The starting design is a 66-residue minibinder that lays two helices against a peptidase from Rhodobacterales.

Target sequence: MSDDPGARVVTIARDWIGTPYLHQASRRGVGCDCLGLLRGVWRTLYGAEPAALPPYSGDWGEPAGDELLWRAMALYFVPAQGENLGDVALFRMRANGVAKHLGIVSGLAEQGAFIHAYTGHGVVESALTRPWRRRIVARFQFP

Starting binder sequence: MRQKTWGELFKELIALSEVANKELLKIYDKYKGDDEKPEEEFSKIYKEFNKAKDKIKRQFQELLKQ

Predicted starting complex, target first:
Amino acid sequence: MSDDPGARVVTIARDWIGTPYLHQASRRGVGCDCLGLLRGVWRTLYGAEPAALPPYSGDWGEPAGDELLWRAMALYFVPAQGENLGDVALFRMRANGVAKHLGIVSGLAEQGAFIHAYTGHGVVESALTRPWRRRIVARFQFP
Amino acid sequence: MRQKTWGELFKELIALSEVANKELLKIYDKYKGDDEKPEEEFSKIYKEFNKAKDKIKRQFQELLKQ
């Protein structure tokens, strides 16, 4: 039994590894996107999701320059500093884009590791290499 | 004042977090693309947030003792 909330987040997220990528989905083993992974973890932790999220596109408002995903995270997640297991990293993949990718920090040794739903790969655990780290624009914790 | 329920404390934490996150986003947007982040402005927001968060977390702990 873990009293560490972050370790519990990681344990839950590991059960999602192998889930195929599917936009706007959140069904373990069937399909999810990056936010859908977080929604699944949230449901396991708290029994229910927050109030309905607004519809969103795969581009997360990128043509208009809106930070729709960041604003969604800002509504429900605790802001975090540093690097802790179970923290959520928000990534901006292109300098002129919006932040539209998320991952859950799953390992702190060496470079670190994170679990994420990655287009073309589904839910995988990846090394948190320097290129990934440089793209982090915000960090969050589950409440 | 009556002791708050778990649900009330959870909603307070979310509301506090939303405010802090919005302030952090404003700072990020102001300095978007700058390699030298305005650490003093970020640190101020985190300091105020963490103080309030710790108060809420102590109240969660008091509920667990009951």

The binder's first helix supplies most of the interface. Its Phe10, Leu13 and Ile14 gather around target Pro143, its Asn21 hydrogen-bonds to the target backbone, and its Leu25 and Tyr28 rest on target Trp70. From the second helix, binder Tyr46 and Phe49 cover the target loop running from Val78 to Gln81. All structures here are models, and every effect on binding comes from a calculation on the interface rather than from a measurement. Each round is compared with the current lead, initially the starting design.

## Round 1: E18D

The replacement E18D, in the first helix, is predicted to impair binding. Binder Glu18 lies against target Leu75, whereas the Asp18 variant cannot be placed reliably on the target. Aspartate keeps the charge but is one methylene shorter, so it probably offers the leucine less nonpolar surface. Glu18 stays.

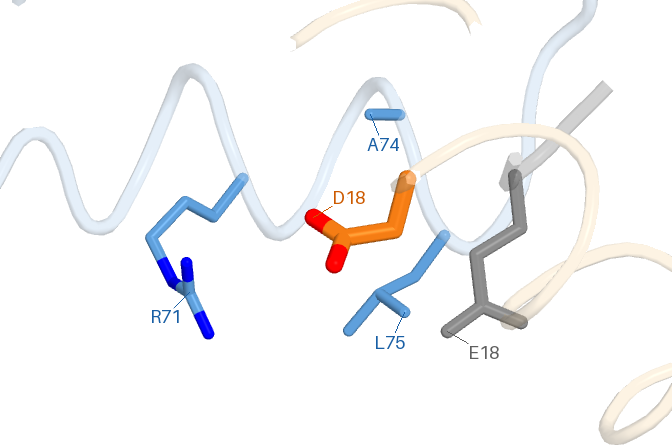
E18D beside target Arg71, Ala74 and Leu75, with the old side chain in gray, the new one in orange and target residues in blue. In every panel, a dashed line is a polar contact in that particular model; some don't hold up in repeat predictions, and the text doesn't count them.

## Round 2: I14F and Y46N

With I14F and Y46N together, predicted binding is weaker. In the current lead, binder Ile14 touches target Tyr76 and Pro143, while binder Tyr46 covers target Pro79, Ala80 and Gln81. The variant's position is uncertain. Added bulk at 14 or the missing ring at 46 could be responsible, and neither replacement is kept.

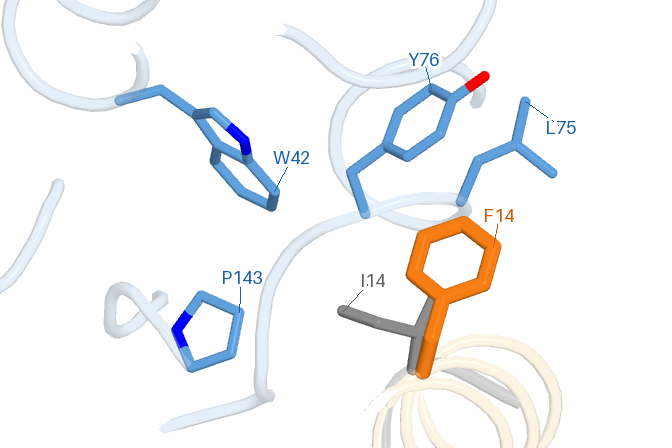
I14F overlaid on the earlier design's pose, with target Trp42, Leu75, Tyr76 and Pro143.

## Round 3: I14A and Y28V

Pairing I14A with Y28V is predicted to impair binding. Binder Tyr28 meets target Trp70, Arg92 and Val137 and hydrogen-bonds to the arginine. Valine has neither ring nor hydroxyl, and alanine removes most of the side chain facing target Tyr76 and Pro143. No dependable model of the complex emerges, so lost packing is only an inference. The current lead stands.

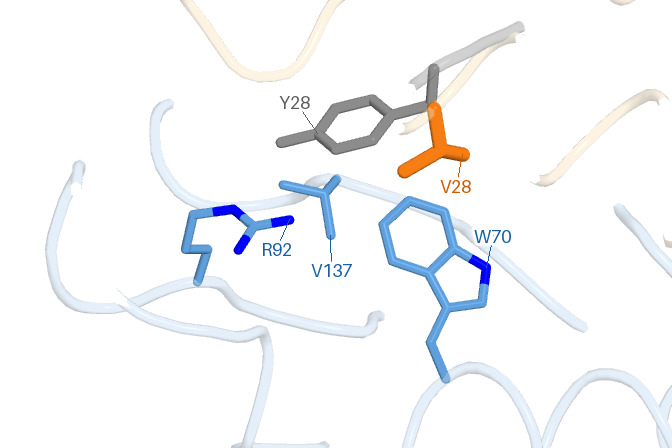
Y28V superimposed on the earlier design's pose, near target Trp70, Arg92 and Val137.

## Round 4: L24Y

Predicted binding weakens with L24Y. Binder Leu24, on the first helix, leans on target Pro79, and with tyrosine there the binder finds no clear seat. Aromatic rings often pair well with proline, but this position may lack room for one. Leucine is retained.

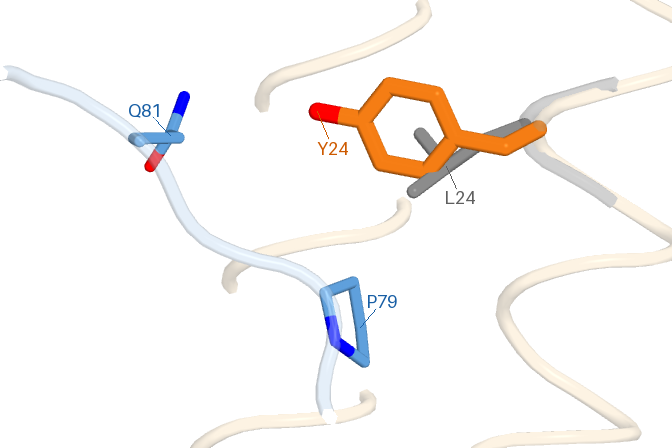
L24Y laid onto the earlier design's pose, beside target Pro79 and Gln81.

## Round 5: Y46F

Y46F is predicted to improve binding greatly. Binder Tyr46 lies across target Pro79, Ala80 and Gln81 and hydrogen-bonds to the Ala80 backbone. Phe46 covers the same residues without that bond. A hydroxyl must shed water to enter an interface, and here its hydrogen bond may not repay the cost, or may hold the ring in a less favorable position. This variant becomes the current lead.

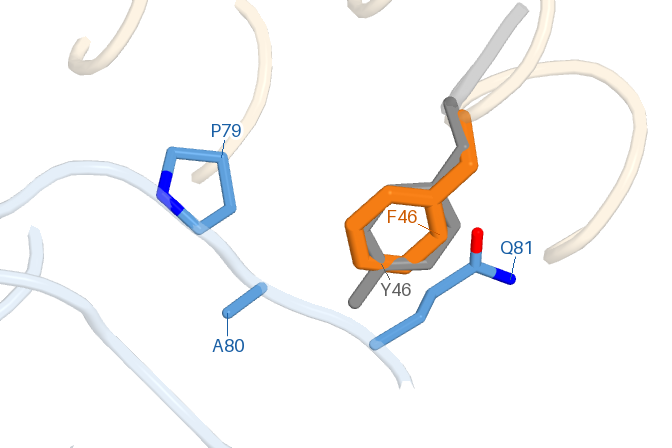
Y46F against target Pro79, Ala80 and Gln81.

## Round 6: F10T and I14Y

Combining F10T and I14Y makes predicted binding far weaker. Binder Phe10 sits among the target's Trp42, Tyr46 and Pro143, and binder Ile14 shares that proline one helical turn along. The variant has no trustworthy placement. Threonine may leave the aromatic patch uncovered, or tyrosine may crowd its neighbors; the pair is discarded without separating these possibilities.

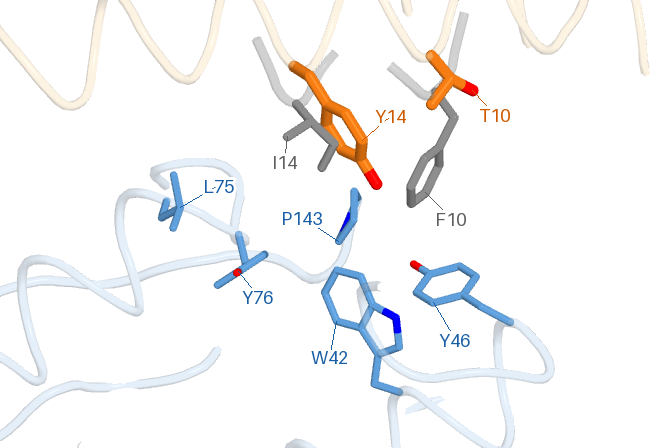
I14Y and F10T with target Trp42, Tyr46, Leu75, Tyr76 and Pro143.

## Round 7: L24M and N50Y

L24M with N50Y is predicted to impair binding severely. Binder Leu24 contacts target Pro79, while Asn50, on the binder's second helix, only grazes target Gln81. Where the new side chains would lie is unresolved. Flexible methionine might fit the proline less well, or tyrosine might obstruct the loop. Neither is carried forward.

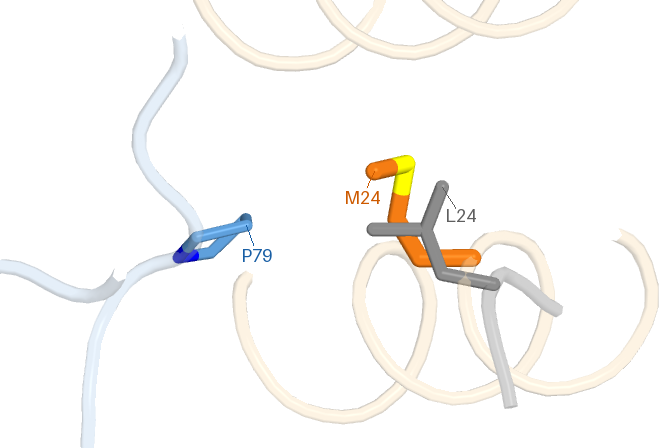
L24M next to target Pro79.

## Round 8: F46S

Predicted binding is much weaker after F46S. The ring of binder Phe46 spans target Pro79 through Gln81, and the serine variant adopts no convincing bound arrangement. A small polar side chain presumably cannot replace that broad nonpolar face, so Phe46 remains.

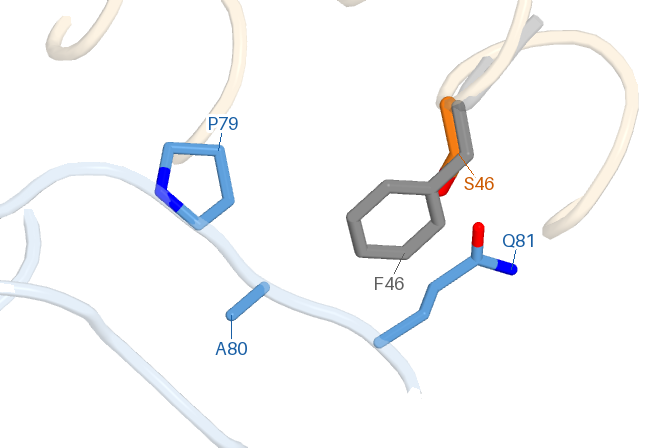
F46S placed on the earlier design's pose, with target Pro79, Ala80 and Gln81.

## Round 9: K37R

K37R leaves predicted binding essentially unchanged. Binder Lys37, in the second helix, brushes target Ile136 and Val137, and Arg37 makes only glancing contact with Val137. Exchanging one long, positive side chain for another at the rim seems to matter little. The current lead keeps its lysine.

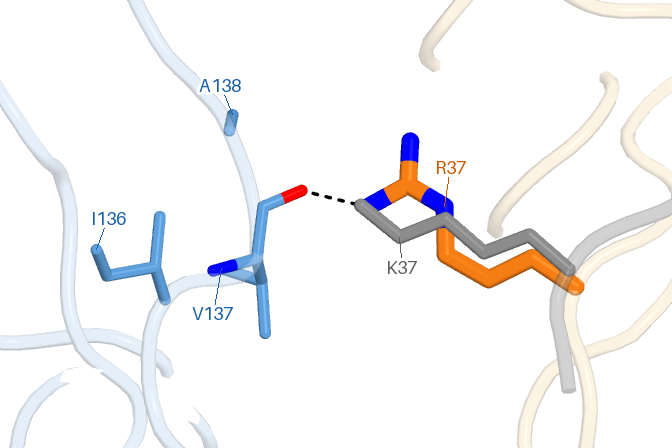
K37R near target Ile136, Val137 and Ala138.

## Round 10: L24F

The replacement L24F is predicted to impair binding sharply. In place of the defined contact between binder Leu24 and target Pro79, the model gives an uncertain complex. Since tyrosine also fares poorly here, the difficulty probably lies in the size or shape of the ring rather than in a hydroxyl. Leu24 stays.

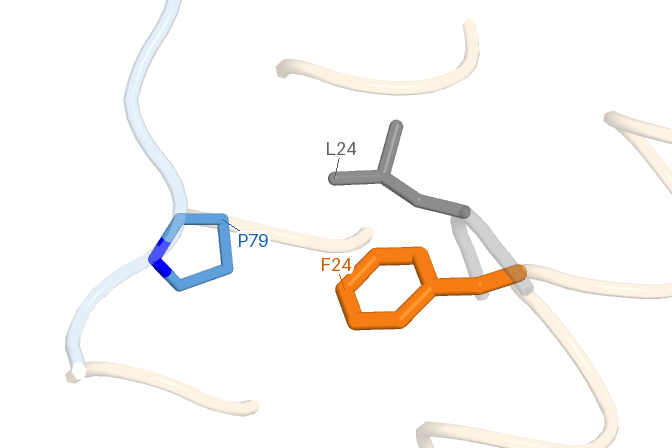
L24F alongside target Pro79.

## Round 11: F46K

With F46K, predicted binding is far weaker. Binder Phe46 presents a flat face to target Pro79, Ala80 and Gln81, but no contacts can be assigned securely to Lys46. Lysine is long enough to reach, which suggests that a flexible, charged chain is a poor substitute for the ring. The replacement is dropped.

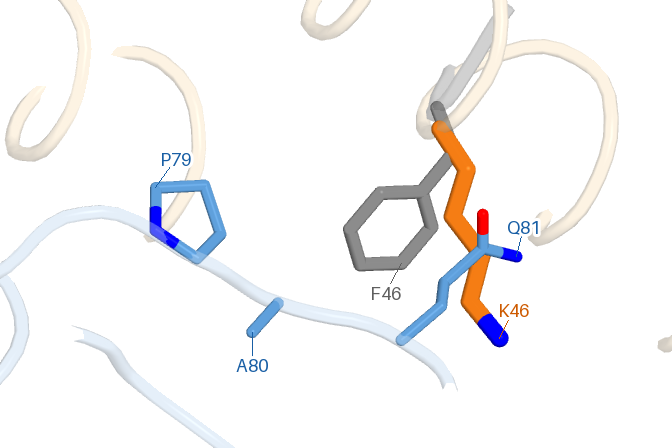
F46K overlaid on the earlier design's pose, by target Pro79, Ala80 and Gln81.

## Round 12: F10R and L25V

Together, F10R and L25V are predicted to impair binding. Binder Arg10 still reaches the target's Tyr46 and Pro143 but loses the contact that Phe10 makes with target Trp42. Binder Val25, like Leu25, touches target Trp70. Uncovering Trp42 is a plausible cause, although the smaller valine may also contribute. The current lead is unchanged.

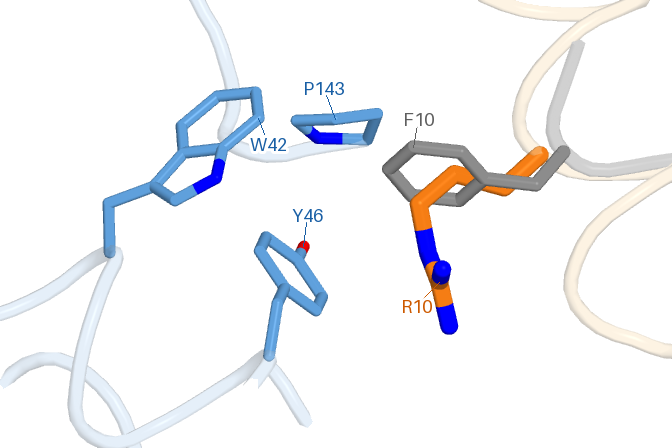
F10R among target Trp42, Tyr46 and Pro143.

## Round 13: I14V and N21W

Predicted binding is much weaker when I14V accompanies N21W. Binder Asn21 hydrogen-bonds to the backbone of target Ala74 and Phe77 and nestles against Ala74, Pro79 and Phe140. Tryptophan is far larger and cannot reproduce the amide's bonding pattern, while valine shortens the side chain facing target Tyr76 and Pro143. The variant cannot be positioned with confidence, so N21W is only the likelier suspect. Both replacements are set aside.

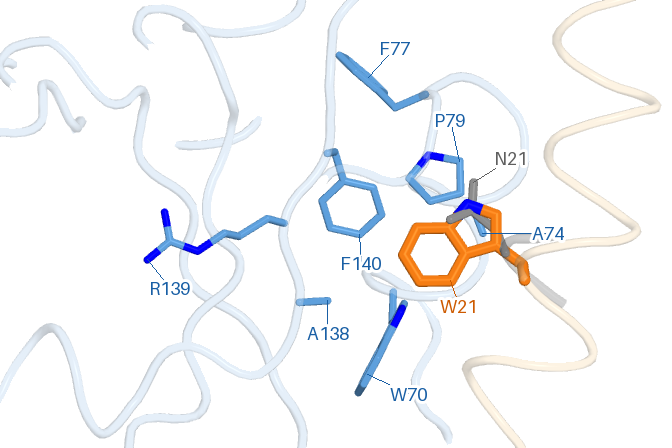
N21W with surrounding target residues, including Trp70, Ala74, Phe77, Pro79 and Phe140.

## Round 14: L13I

L13I is predicted to impair binding greatly. Binder Leu13 fits against target Val78 and Pro143, whereas Ile13 scarcely reaches either. The two side chains are isomers, but isoleucine branches nearer the backbone and carries less bulk at its tip. Shape therefore appears to matter here beyond hydrophobicity, and leucine is kept.

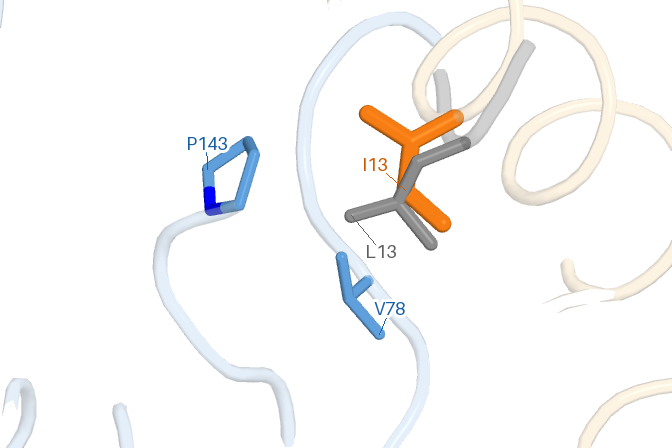
L13I with target Val78 and Pro143.

## Round 15: F10Y and F49M

F10Y and F49M jointly give far weaker predicted binding. Binder Phe10 occupies the patch formed by the target's Trp42, Tyr46 and Pro143, and binder Phe49 covers target Val78 and Pro79. The variant yields no reliable contacts for comparison. Burying a hydroxyl at 10 or giving up the ring at 49 could each be costly, and both phenylalanines remain.

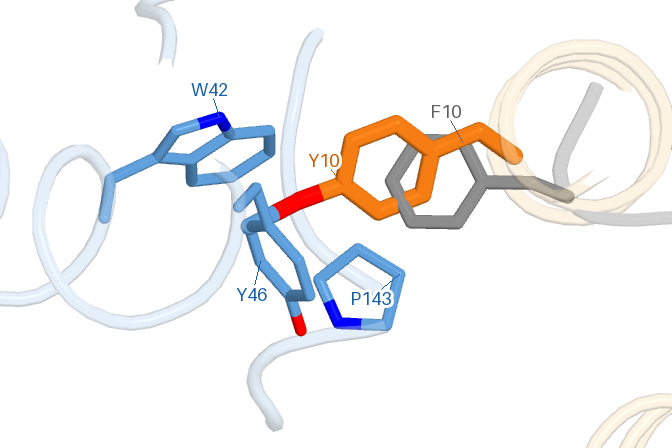
F10Y facing target Trp42, Tyr46 and Pro143.

## Round 16: L13F and F46L

The pair L13F and F46L is predicted to impair binding heavily. Binder Leu13 meets target Val78 and Pro143, where a ring may be too bulky, and leucine at 46 may cover target Pro79 through Gln81 less fully than phenylalanine. With the variant's placement in doubt and two positions changed, both explanations are tentative. Neither replacement is adopted.

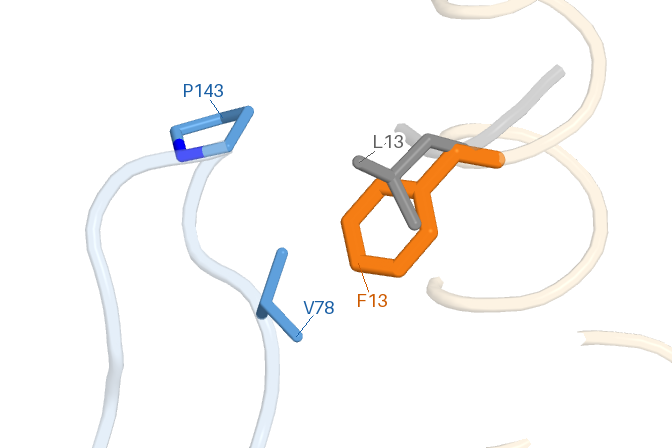
L13F superimposed on the earlier design's pose, near target Val78 and Pro143.

## Round 17: E18I and F60R

With E18I and F60R, predicted binding is far stronger. Binder Ile18 touches target Leu75 as Glu18 does, but offers it a wholly nonpolar partner. On the binder's second helix, Phe60 has no lasting contact with the target, whereas Arg60 lies against target Asp3 and forms a salt bridge with it. Binder Leu64 also comes onto Asp3, and binder Ser17 loses its contact with target Val78. Better hydrophobic matching and the new charge pair may both help, though their shares are unknown. The variant becomes the current lead.

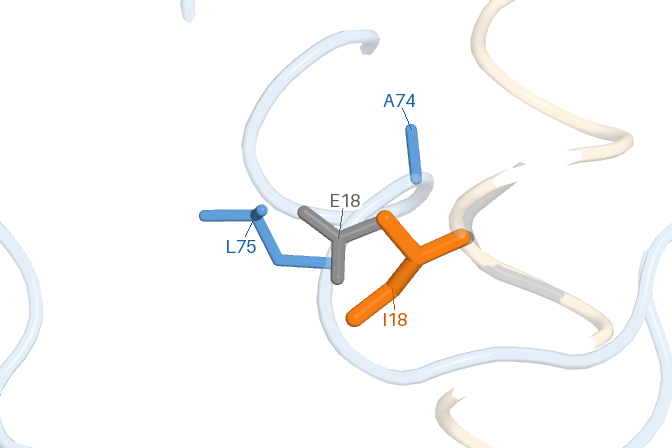
E18I beside target Ala74 and Leu75.

## Round 18: P38Y and F42K

P38Y and F42K, both in the second helix, are predicted to improve binding. Neither original residue touches the target consistently; afterward, binder Tyr38 just skims target Val137 and Lys42 still has no steady partner. Elsewhere, binder Trp6 moves from the target's Tyr46 to its Asp3, binder Leu25 gains target Arg71, and binder Tyr28 regains target Val137. The replaced residues' own contacts do not explain the gain, which may reflect a shift in how the helices sit. Both replacements are kept.

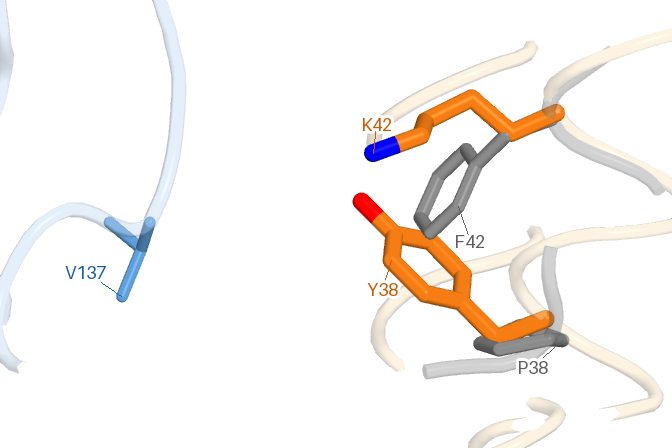
P38Y and F42K shown with target Val137.

## The resulting design

The best design in the series carries E18I, P38Y, F42K, Y46F and F60R. Its interface is modelled with confidence, and its predicted binding is far stronger than that of the starting design.

Final binder sequence: MRQKTWGELFKELIALSIVANKELLKIYDKYKGDDEKYEEEKSKIFKEFNKAKDKIKRQRQELLKQ

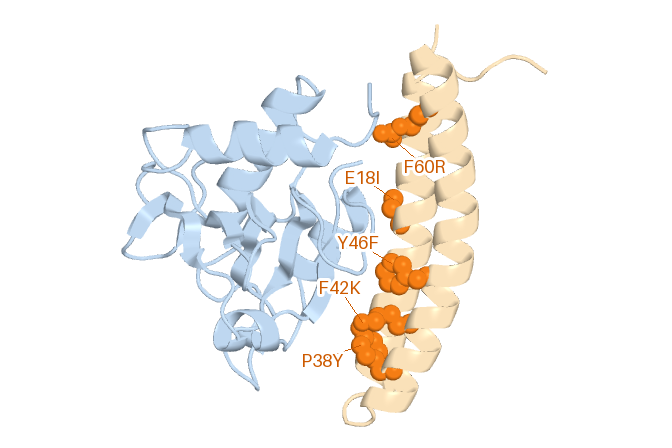
The whole final complex, with the target in pale blue, the binder in pale orange and side chains that differ from the start as orange spheres.

## What the predictions favor

The predictions favor closely fitted nonpolar side chains around the target's Val78 to Gln81 loop and its Pro143. Single replacements give the clearest evidence: phenylalanine at binder position 46 is preferred to tyrosine, serine or lysine, leucine at 13 to isoleucine, and leucine at 24 to phenylalanine or tyrosine.

Evidence for the other binder positions comes mostly from paired replacements and is less certain. It supports phenylalanine at 10 and 49, isoleucine at 14, a small amide that bonds to the target backbone at 21, and Leu25 and Tyr28 over target Trp70. Nonpolar Ile18 opposite target Leu75 is favored in combination with positive Arg60 opposite target Asp3. Away from the main interface, Tyr38 and Lys42 are favored as a pair, while position 37 accepts lysine or arginine.

The models argue against aromatic bulk at binder position 24, branching near the backbone at 13, and polar or charged groups at 46, even one that adds a hydrogen bond. More tentatively, they discourage enlarging Asn21, resizing Ile14, or altering the rings at 10, 28 and 49.